# Reading an antibody interface on DsrE

An aspartate sits in a surface loop of the bacterial sulfur reduction protein DsrE, its negative charge flanked by a proline and a phenylalanine. What should an antibody offer this residue and the surface around it?

Target sequence: MREYRVVLHINETERWQVALGNAVNLLKAVGDQAQVICLANGNAVISYENKETVAAMGELAGKGVVFQACRNSMRKMKENNKIAIDEQGLPDFVQVVPAGILALIEHQQAGYAYVKP

Starting antibody Fv: VH: EVQLVESGGGLVQPGGSLRLSCAASGFTSKGRSRHWVRQAPGKGLEWVAYIYIQNDWVSYADSVKGRFTISADTSKNTAYLQMNSLRAEDTAVYYCARKLKPASDTSYSWGMYWGQGTLVTVSS VL: DIQMTQSPSSLSASVGDRVTITCRASQSIIDGLAWYQQKPGKAPKLLIYSGSYLQSGVPSRFSGSRSGTDFTLTISSLQPEDFATYYCQQTFSPPQHTFGQGTKVEIK

The two are predicted to dock like this:
């Protein structure tokens, strides 16, 4: 049973490095007692098509870190030509949530601490 | 449109080894993972192993750790399960599976698409 | 690891009956649960994903619901082809997407 639950909220591409570092550090500190969700909205969803970032995310997903993408943000970034993929092009470990704000509320109500790196 | 075909099952004595294969065809999938799930006769489904193919990250059920090795060959669209030091309780149908992305855009969590399974019998 | 506790282990029912099967997660999985139907000698078939969404081609008599960590599969009017074993699976936390123990639905 996990005792340290956190949702890391990323809404800018440049904040991913710090967020992933936080996930690594928490896993190092408490091992399988950590349950980590990384939820991206806004510009941060663009990083889901970046090969190097996705490789780092995949390593953490293999250790149980949950990655989520806001559907509304994916659609907006695609419409504005800021991302080439749609939600069908996301890595298979990335979950799509209908609305990022709703998912953040639900996670916190489920006992996840909110952290915006 | 994606087919998963397991092979390599058969009869083996305790302490023996087998290598299972999971070949994908029709595969232009965005999915980069494979799971092995087994079902002992008359029993339920037990997750066995996972590989995230791009990074070769793997995870195993405690019941098989140290005895089973999952791997992949991307040039052949094939995942493998090397099973060593086999025991009678490893007798099962072994299924290969991957995430099935639904047509609906209303969910964030997906189920799995399964191959037909291959039978492994460990018996003296 | 997330444990999935499914109940009942078996039930007997008649054609036309309303059948419910429950699955409880040992911790929050939000809506990350799938339901499968399995007939003897066949691979599992996906019925419900994300707790409540019906997979394409699955009859509308199947439905799923969630209350906290409790999930329910309902068959509103059991048909002859629905006699099978049903499994839940947590699909929230990778990589160990664990299964419930299964529920066998048999002819009364």
């Amino acid at each position: 049973m996990r005792e340290y639950r956190v949702v890391l909220h990323i809404n800018e591409t440049e904040r991913w490095q710090v967020a992933l570092g936080n996930a690594v550090n928490l896993l190092k500190a408490v091992g399988d007692q950590a349950q980590v969700i990384c939820l991206a909205n806004g510009n941060a969803v663009i990083s889901y098509e970046n090969k190097e970032t996705v490789a780092a995310m995949g390593e953490l997903a293999g250790k149980g870190v949950v990655f989520q993408a806001c559907r509304n943000s994916m659609r907006k970034m695609k419409e504005n030509n800021k991302i080439a993929i749609d939600e069908q092009g996301l890595p298979d470990f990335v979950q799509v949530v209908p609305a990022g704000i709703l998912a953040l509320i639900e996670h916190q109500q489920a006992g996840y601490a909110y952290v915006k790196p | 449109e994606v087919q998963l075909v397991e092979s390599g099952g058969g009869l083996v004595q305790p302490g023996g080894s087998l290598r299972l294969s999971c070949a994908a065809s029709g595969f232009t999938s965005k999915g980069r993972s494979r799971h092995w799930v087994r079902q002992a006769p008359g029993k339920g489904l037990e997750w066995v192993a996972y590989i995230y193919i791009q990074n070769d990250w793997v995870s195993y059920a405690d019941s098989v750790k140290g005895r089973f090795t999952i791997s992949a060959d991307t040039s052949k669209n094939t995942a493998y399960l090397q099973m060593n030091s086999l025991r009678a309780e490893d007798t099962a149908v072994y299924y290969c599976a991957r995430k099935l992305k639904p047509a609906s855009d209303t969910s964030y969590s997906w189920g799995m698409y399964w191959g037909q399974g291959t039978l492994v019998t460990v018996s003296s | 690891d997330i444990q999935m506790t499914q109940s009942p282990s078996s039930l007997s029912a008649s054609v036309g009956d309303r059948v419910t099967i429950t699955c409880r997660a040992s911790q929050s999985i939000i809506d990350g649960l799938a339901w499968y139907q399995q007939k003897p000698g066949k691979a599992p078939k996906l019925l419900i994903y994300s707790g409540s969404y019906l997979q394409s081609g699955v009859p509308s008599r199947f439905s799923g619901s969630r209350s906290g960590t409790d999930f329910t599969l309902t068959i509103s009017s059991l048909q002859p082809e629905d006699f099978a074993t049903y499994y839940c699976q947590q699909t929230f936390s990778p990589p160990q997407h664990t299964f419930g123990q299964g529920t066998k639905v048999e002819i009364k």

All structures here are modeled, and every binding verdict is computed from those models rather than measured. Numbering is sequential along each chain and follows no antibody scheme. Binder residues carry the label VH or VL, and unlabelled residues belong to the target.

That aspartate is D92, which starts out hydrogen-bonded to VH R32 and VH S33. CDR-H3 reaches R71 and the strand holding V96, while CDR-L3 lies against I37 and V66.

## Trial 1

What happens with VH S33D and VH W110Y? The CDR-H1 serine hydrogen-bonds to D92 through both backbone and side chain, and the CDR-H3 tryptophan rests on V96.

Prediction: The variant ranks far worse, so the starting design stays.

The new aspartate presses against the like-charged D92, and the tyrosine only grazes V94 and V96. Repulsion is a likely cause, though lost packing may contribute.

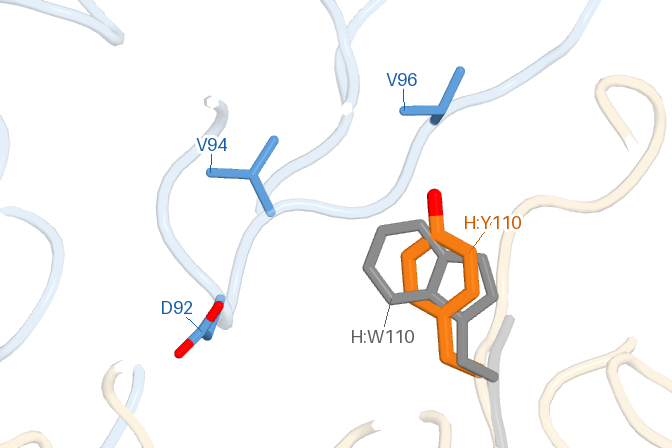
VH W110Y is shown with the old side chain in gray, the new one in orange and target D92, V94 and V96 in blue. Throughout, dashed lines are the polar contacts of just the one model drawn; the text counts only contacts that most of the models share.

## Trial 2

In CDR-L1, VL I30 leans on H107, while VL G32 has no stable partner. How do VL I30L and VL G32F fare?

Prediction: Predicted affinity increases, and both mutations are carried forward.

The leucine meets E106 as well as H107, and the phenylalanine covers Q95 and V97. Elsewhere, VH R32 gains a salt bridge to D92, while VH Y108 loses its backbone hydrogen bond with V96. A ring in place of glycine plausibly buries more surface, but neither mutation is tested alone.

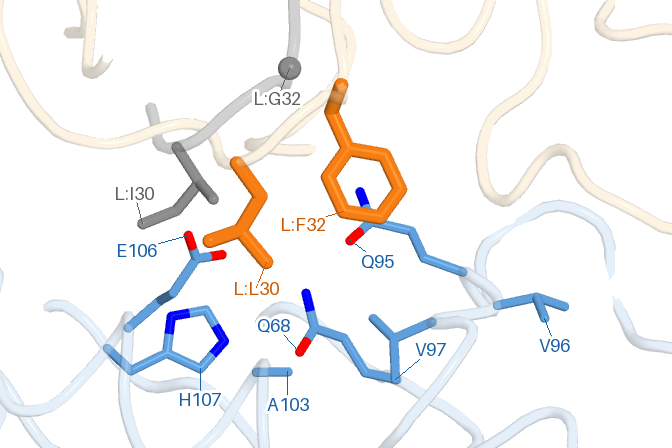
VL I30L and VL G32F appear with target Q95, V97, E106 and H107.

## Trial 3

What do VH P102Y and VH S107W do to CDR-H3? The proline just brushes Q88, and the serine's backbone hydrogen-bonds to R71.

Prediction: This pair scores below the best design so far and is dropped.

The tyrosine still only brushes Q88. The tryptophan settles on V97, P98 and A103 without the bond to R71, and VH Y108 loses its hold on V97 and P98. Despite gains elsewhere in the loop, the new ring may largely be displacing its neighbor.

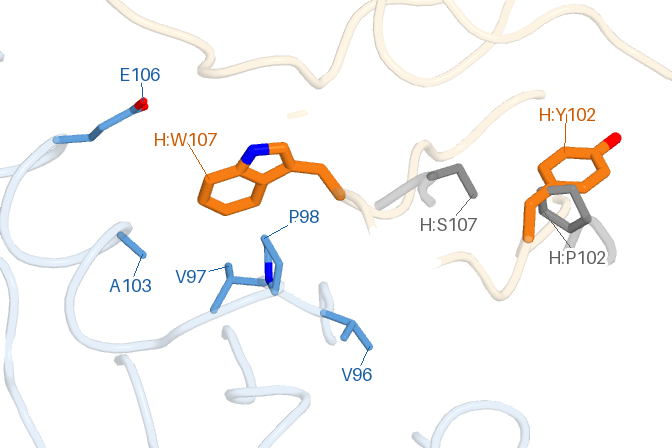
VH S107W and VH P102Y are shown with target V97, P98 and A103, the old binder overlaid on the new pose.

## Trial 4

VL D31, in CDR-L1, makes no lasting contact with the target. What follows from VL D31Y alone?

Prediction: Predicted affinity decreases, and the aspartate stays.

The tyrosine lies against E106 and hydrogen-bonds to it. However, the VH R32 salt bridge to D92 disappears, along with VH W57 packing against G58 and the VL Q27 hydrogen bond to Q35. Accommodating the ring may shift the whole interface.

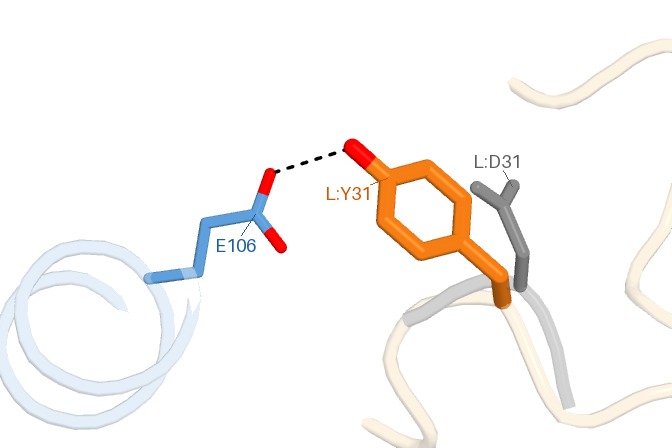
VL D31Y is drawn beside target E106.

## Trial 5

How does CDR-H3 take VH D105F and VH T106S? The aspartate forms a salt bridge with R75, and its backbone hydrogen-bonds to R71 and R75. The threonine skims R71.

Prediction: The design ranks worse, and neither mutation is kept.

The phenylalanine only grazes E87 and Q88, and the serine's contacts are faint. Removing an acid from beside these helical arginines is the likeliest cost.

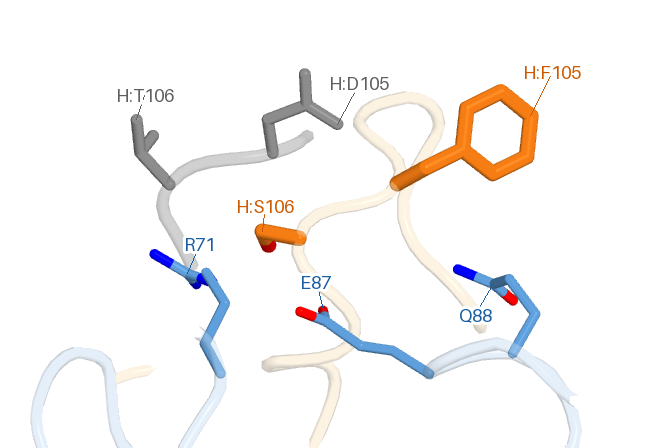
VH D105F and VH T106S appear with target R71, E87 and Q88, the old binder overlaid on the new pose.

## Trial 6

What about VH D105Y with VH Y108F? The aspartate engages R71 and R75, while VH Y108 lies across V96, V97 and P98.

Prediction: The best design so far stands, as this variant scores below it.

VH Y105 makes only glancing contacts, and VH F108 retains just P98. A tyrosine hydroxyl probably cannot stand in for the lost charge, although the reduced strand packing could also explain the result.

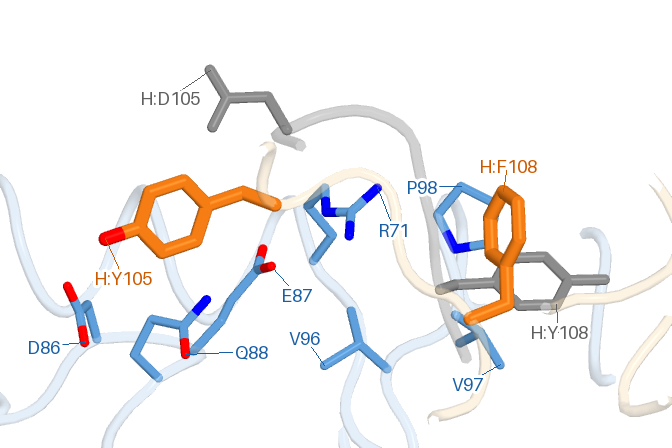
VH Y108F and VH D105Y are shown with target R71, E87, V96, V97 and P98.

## Trial 7

What comes of combining VH W57T, VL S28I, VL L30V and VL F92Q? The tryptophan covers G58, E59, G62 and K63, the serine brushes A110, and the leucine meets E106 and H107. The phenylalanine sits against I37, V66 and H107, its backbone bonded to Q95.

Prediction: The combination ranks far worse and is discarded.

No reliable pose emerges, so new contacts cannot be described. Shrinking several hydrophobic side chains, and making some polar, may remove too much packing at once.

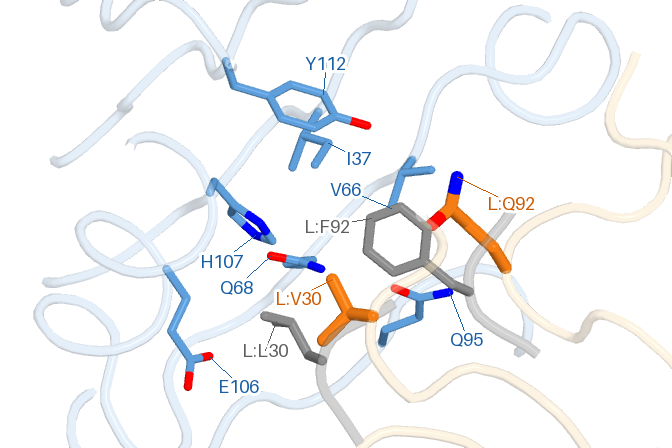
VL F92Q and VL L30V appear with target I37, V66, Q95, E106 and H107.

## Trial 8

Consider VH S33G, VH K101T, VH S107R and VH Y108K. The serines' backbones bond to D92 and R71 respectively, the lysine rests on Q88, and the tyrosine spans V96 to P98. Which way does the design move?

Prediction: Predicted affinity decreases, and the set is left behind.

The glycine and threonine preserve the old contacts, but the new lysine holds only V96. VH R107 loses the bond to R71, and VH D105 loses its own bond to R71 and its salt bridge with R75. Added positive charge near target arginines may unsettle the loop.

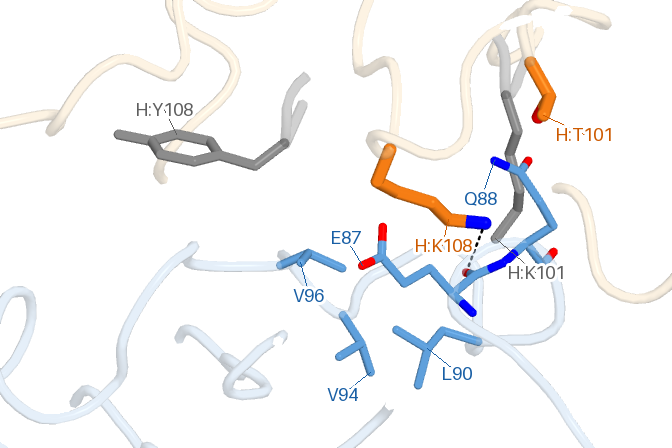
VH Y108K and VH K101T are shown with target Q88 and V96, the old binder overlaid on the new pose.

## Trial 9

In CDR-H2, VH W57 spreads over G58, E59, G62 and K63. What does VH W57V do by itself?

Prediction: It scores above the best design so far and takes its place.

The valine touches only G58 and E59. Helical glycines leave the target's backbone exposed, and a compact side chain may fit there with less strain. A broader footprint need not mean higher predicted affinity.

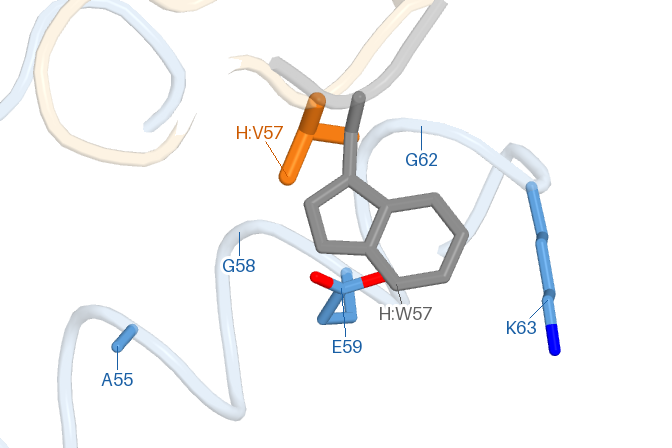
VH W57V is drawn with target G58, E59, G62 and K63.

## Trial 10

How does VH T106Y fare alongside VL S93G, VL P95T and VL Q96R in CDR-L3? The threonine skims R71, and the serine grazes G64, V66 and Q95. The proline rests on G62, and the glutamine has no regular partner.

Prediction: The design ranks better, and all four mutations are adopted.

VL G93 now makes a backbone hydrogen bond to Q95 as VL F92 gives one up, and VL P94 gains A61. The other new residues touch little or nothing, while VH R32 loses its bond to Q88 and VH Y52 leaves P91. CDR-L3 may sit more comfortably, but no single mutation can be credited.

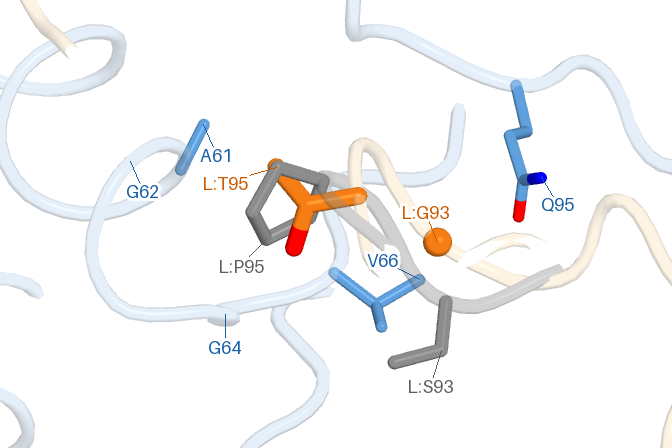
VL P95T and VL S93G appear with target A61, G62, G64, V66 and Q95.

## Trial 11

VH Y50 scarcely reaches G62 and F93, and VH M112 has no persistent target contact. What should we expect from VH Y50M and VH M112D?

Prediction: Predicted affinity increases, so both are carried forward.

Neither new side chain engages the target steadily, though VL P94 adds contact with V65. The contacts do not really explain this gain, which may be indirect.

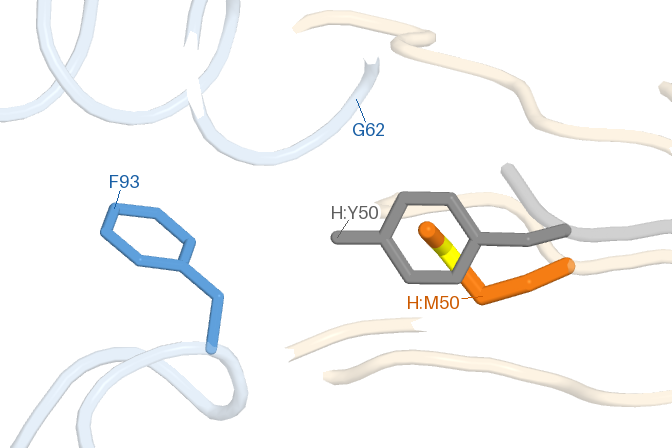
VH Y50M is shown with target G62 and F93.

## Trial 12

What results from VH R32M, VH Y52E, VH N55D and VH V58I? In the current model, the arginine forms a salt bridge with D92 and bonds to the Q88 backbone, and the tyrosine lies on P91 and F93. The asparagine brushes A55, and the valine brushes G62.

Prediction: This variant ranks worse and is set aside.

The methionine hardly reaches D92, while the glutamate brings a like charge against it. VH D55 now meets P91 and F93, VH V57 gains A61 and F93, and the isoleucine stays peripheral. The poorer charge match around D92 probably outweighs the new packing.

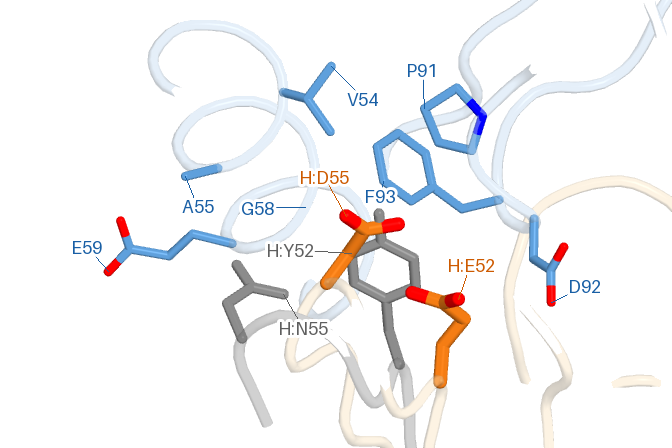
VH Y52E and VH N55D appear with target A55, P91, D92 and F93.

## Trial 13

VH Y52 contacts P91 and F93, VL L30 meets E106 and H107, VL F32 covers Q95, and VL F92 sits against I37, V66 and H107. What happens with VH Y52M, VL L30N, VL F32S and VL F92S?

Prediction: The variant scores far below the best design so far and is not kept.

The model cannot place the antibody with confidence. Losing so much aromatic and hydrophobic surface is a plausible cause, though the individual effects cannot be separated.

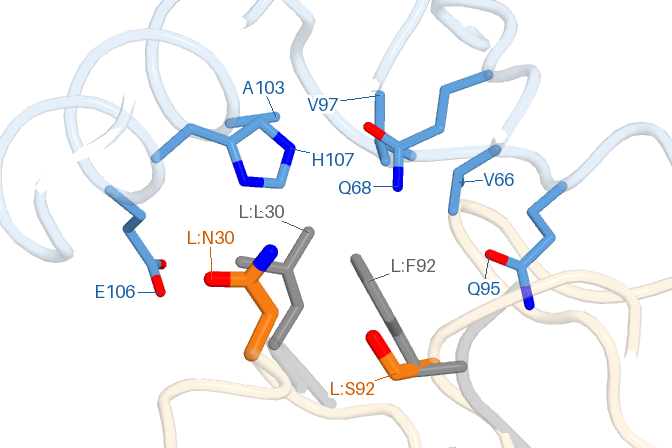
VL F92S and VL L30N are shown with target V66, Q95, E106 and H107, the variant overlaid on the earlier design's pose.

## Trial 14

What do VH Y106N and VL F32Y change? The tyrosine currently grazes R71, and the phenylalanine lies against Q95.

Prediction: Predicted affinity decreases, and both earlier residues stay.

VL Y32 keeps Q95 and adds a hydrogen bond to the V96 backbone, while the asparagine finds no stable partner. These contacts do not account for the drop. Burying a hydroxyl may carry a cost, or CDR-H3 may change shape.

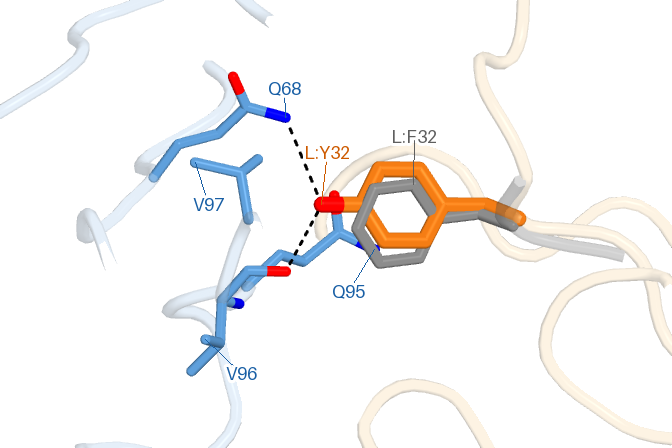
VL F32Y is drawn with target Q68, Q95, V96 and V97.

## Trial 15

The backbone of VL T91, in CDR-L3, hydrogen-bonds to Q95. How does VL T91V compare?

Prediction: It ranks about the same, and the threonine stays.

Valine has a similar shape and keeps the backbone bond, suggesting that the hydroxyl contributes little.

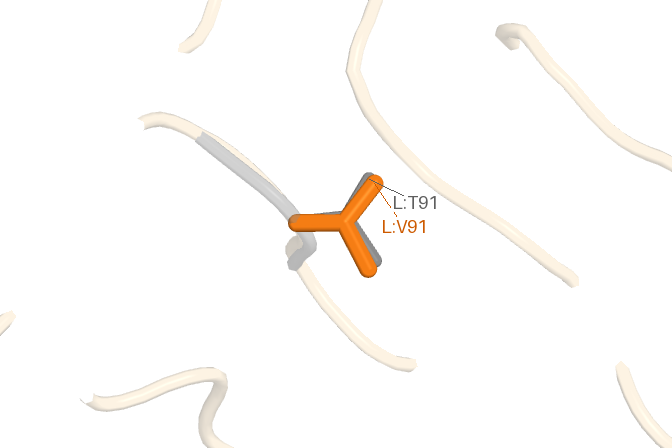
VL T91V is shown with no target residue close enough to draw.

## Trial 16

In CDR-H3, VH K101 now rests against D92, while VH S104 skims R71, R75, E87 and Q88. What follows from VH K101R and VH S104G?

Prediction: Predicted affinity is essentially unchanged, so neither is adopted.

The arginine hydrogen-bonds to Q88 and to the backbones of L90, P91 and V94, and the glycine's backbone bonds to E87. These bonds may merely repay the cost of shedding water and ordering flexible residues.

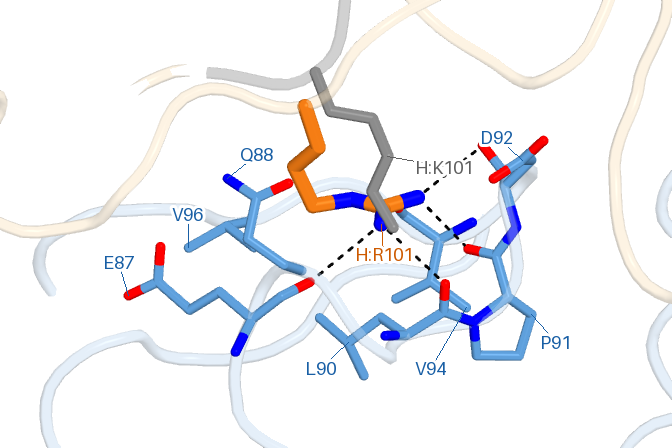
VH K101R appears with target Q88, L90, P91, D92 and V94.

## Trial 17

How does the design respond to VH G31D, VH S33A, VH A103E and VH W110A? The glycine brushes D92, to which the serine's backbone bonds. The alanine grazes E87 and Q88, and the tryptophan no longer has a lasting target contact.

Prediction: The variant scores about level with the best design so far, which is retained.

VH D31 only brushes D92, VH A33 keeps the backbone bond, VH E103 leans on Q88, and VH A110 remains unengaged. The replaced side chains apparently contribute little in this pose.

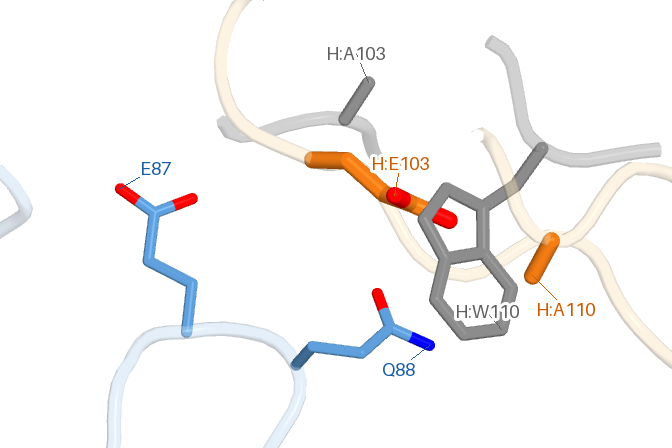
VH A103E and VH W110A are shown with target E87 and Q88.

## What does this target want?

The overall best design comes from trial 11 and ranks far better than the start, with a confidently predicted interface. It carries Y50M, W57V, T106Y and M112D in VH, and I30L, G32F, S93G, P95T and Q96R in VL.

Final sequence: VH: EVQLVESGGGLVQPGGSLRLSCAASGFTSKGRSRHWVRQAPGKGLEWVAMIYIQNDVVSYADSVKGRFTISADTSKNTAYLQMNSLRAEDTAVYYCARKLKPASDYSYSWGDYWGQGTLVTVSS VL: DIQMTQSPSSLSASVGDRVTITCRASQSILDFLAWYQQKPGKAPKLLIYSGSYLQSGVPSRFSGSRSGTDFTLTISSLQPEDFATYYCQQTFGPTRHTFGQGTKVEIK

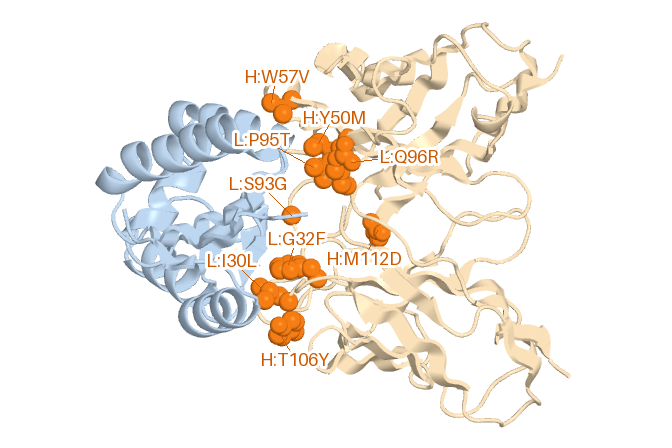
The final complex shows the target in pale blue and the binder in pale orange, with side chains that differ from the start as orange spheres.

Around D92, the predictions favor an arginine at VH 32 for the salt bridge, a small neutral residue at VH 33 for the backbone bond, and an aromatic ring at VH 52 over P91 and F93. Lysine or arginine appears acceptable at VH 101. Against the helix at G58, valine is preferred to tryptophan at VH 57, the only gain traced to a single mutation.

In VL, they favor hydrophobic packing: leucine at VL 30 against E106 and H107, phenylalanine at VL 32 over Q95, and phenylalanine at VL 92 against I37 and V66. Proline at VL 94 nestles among A61, G64, V65, V66 and F93. The backbones of VL T91 and VL G93 hold Q95, while VL Q27 bonds to Q35 and framework VL R66 pairs with E106.

Most of the warnings rest on combined mutations. The predictions disfavor acids pressed against D92, aromatic replacements for VH D105, added positive charge near R71 and R75, and small polar residues in place of the VL hydrophobic cluster. They also disfavor bulky additions that win a local contact at the expense of established ones.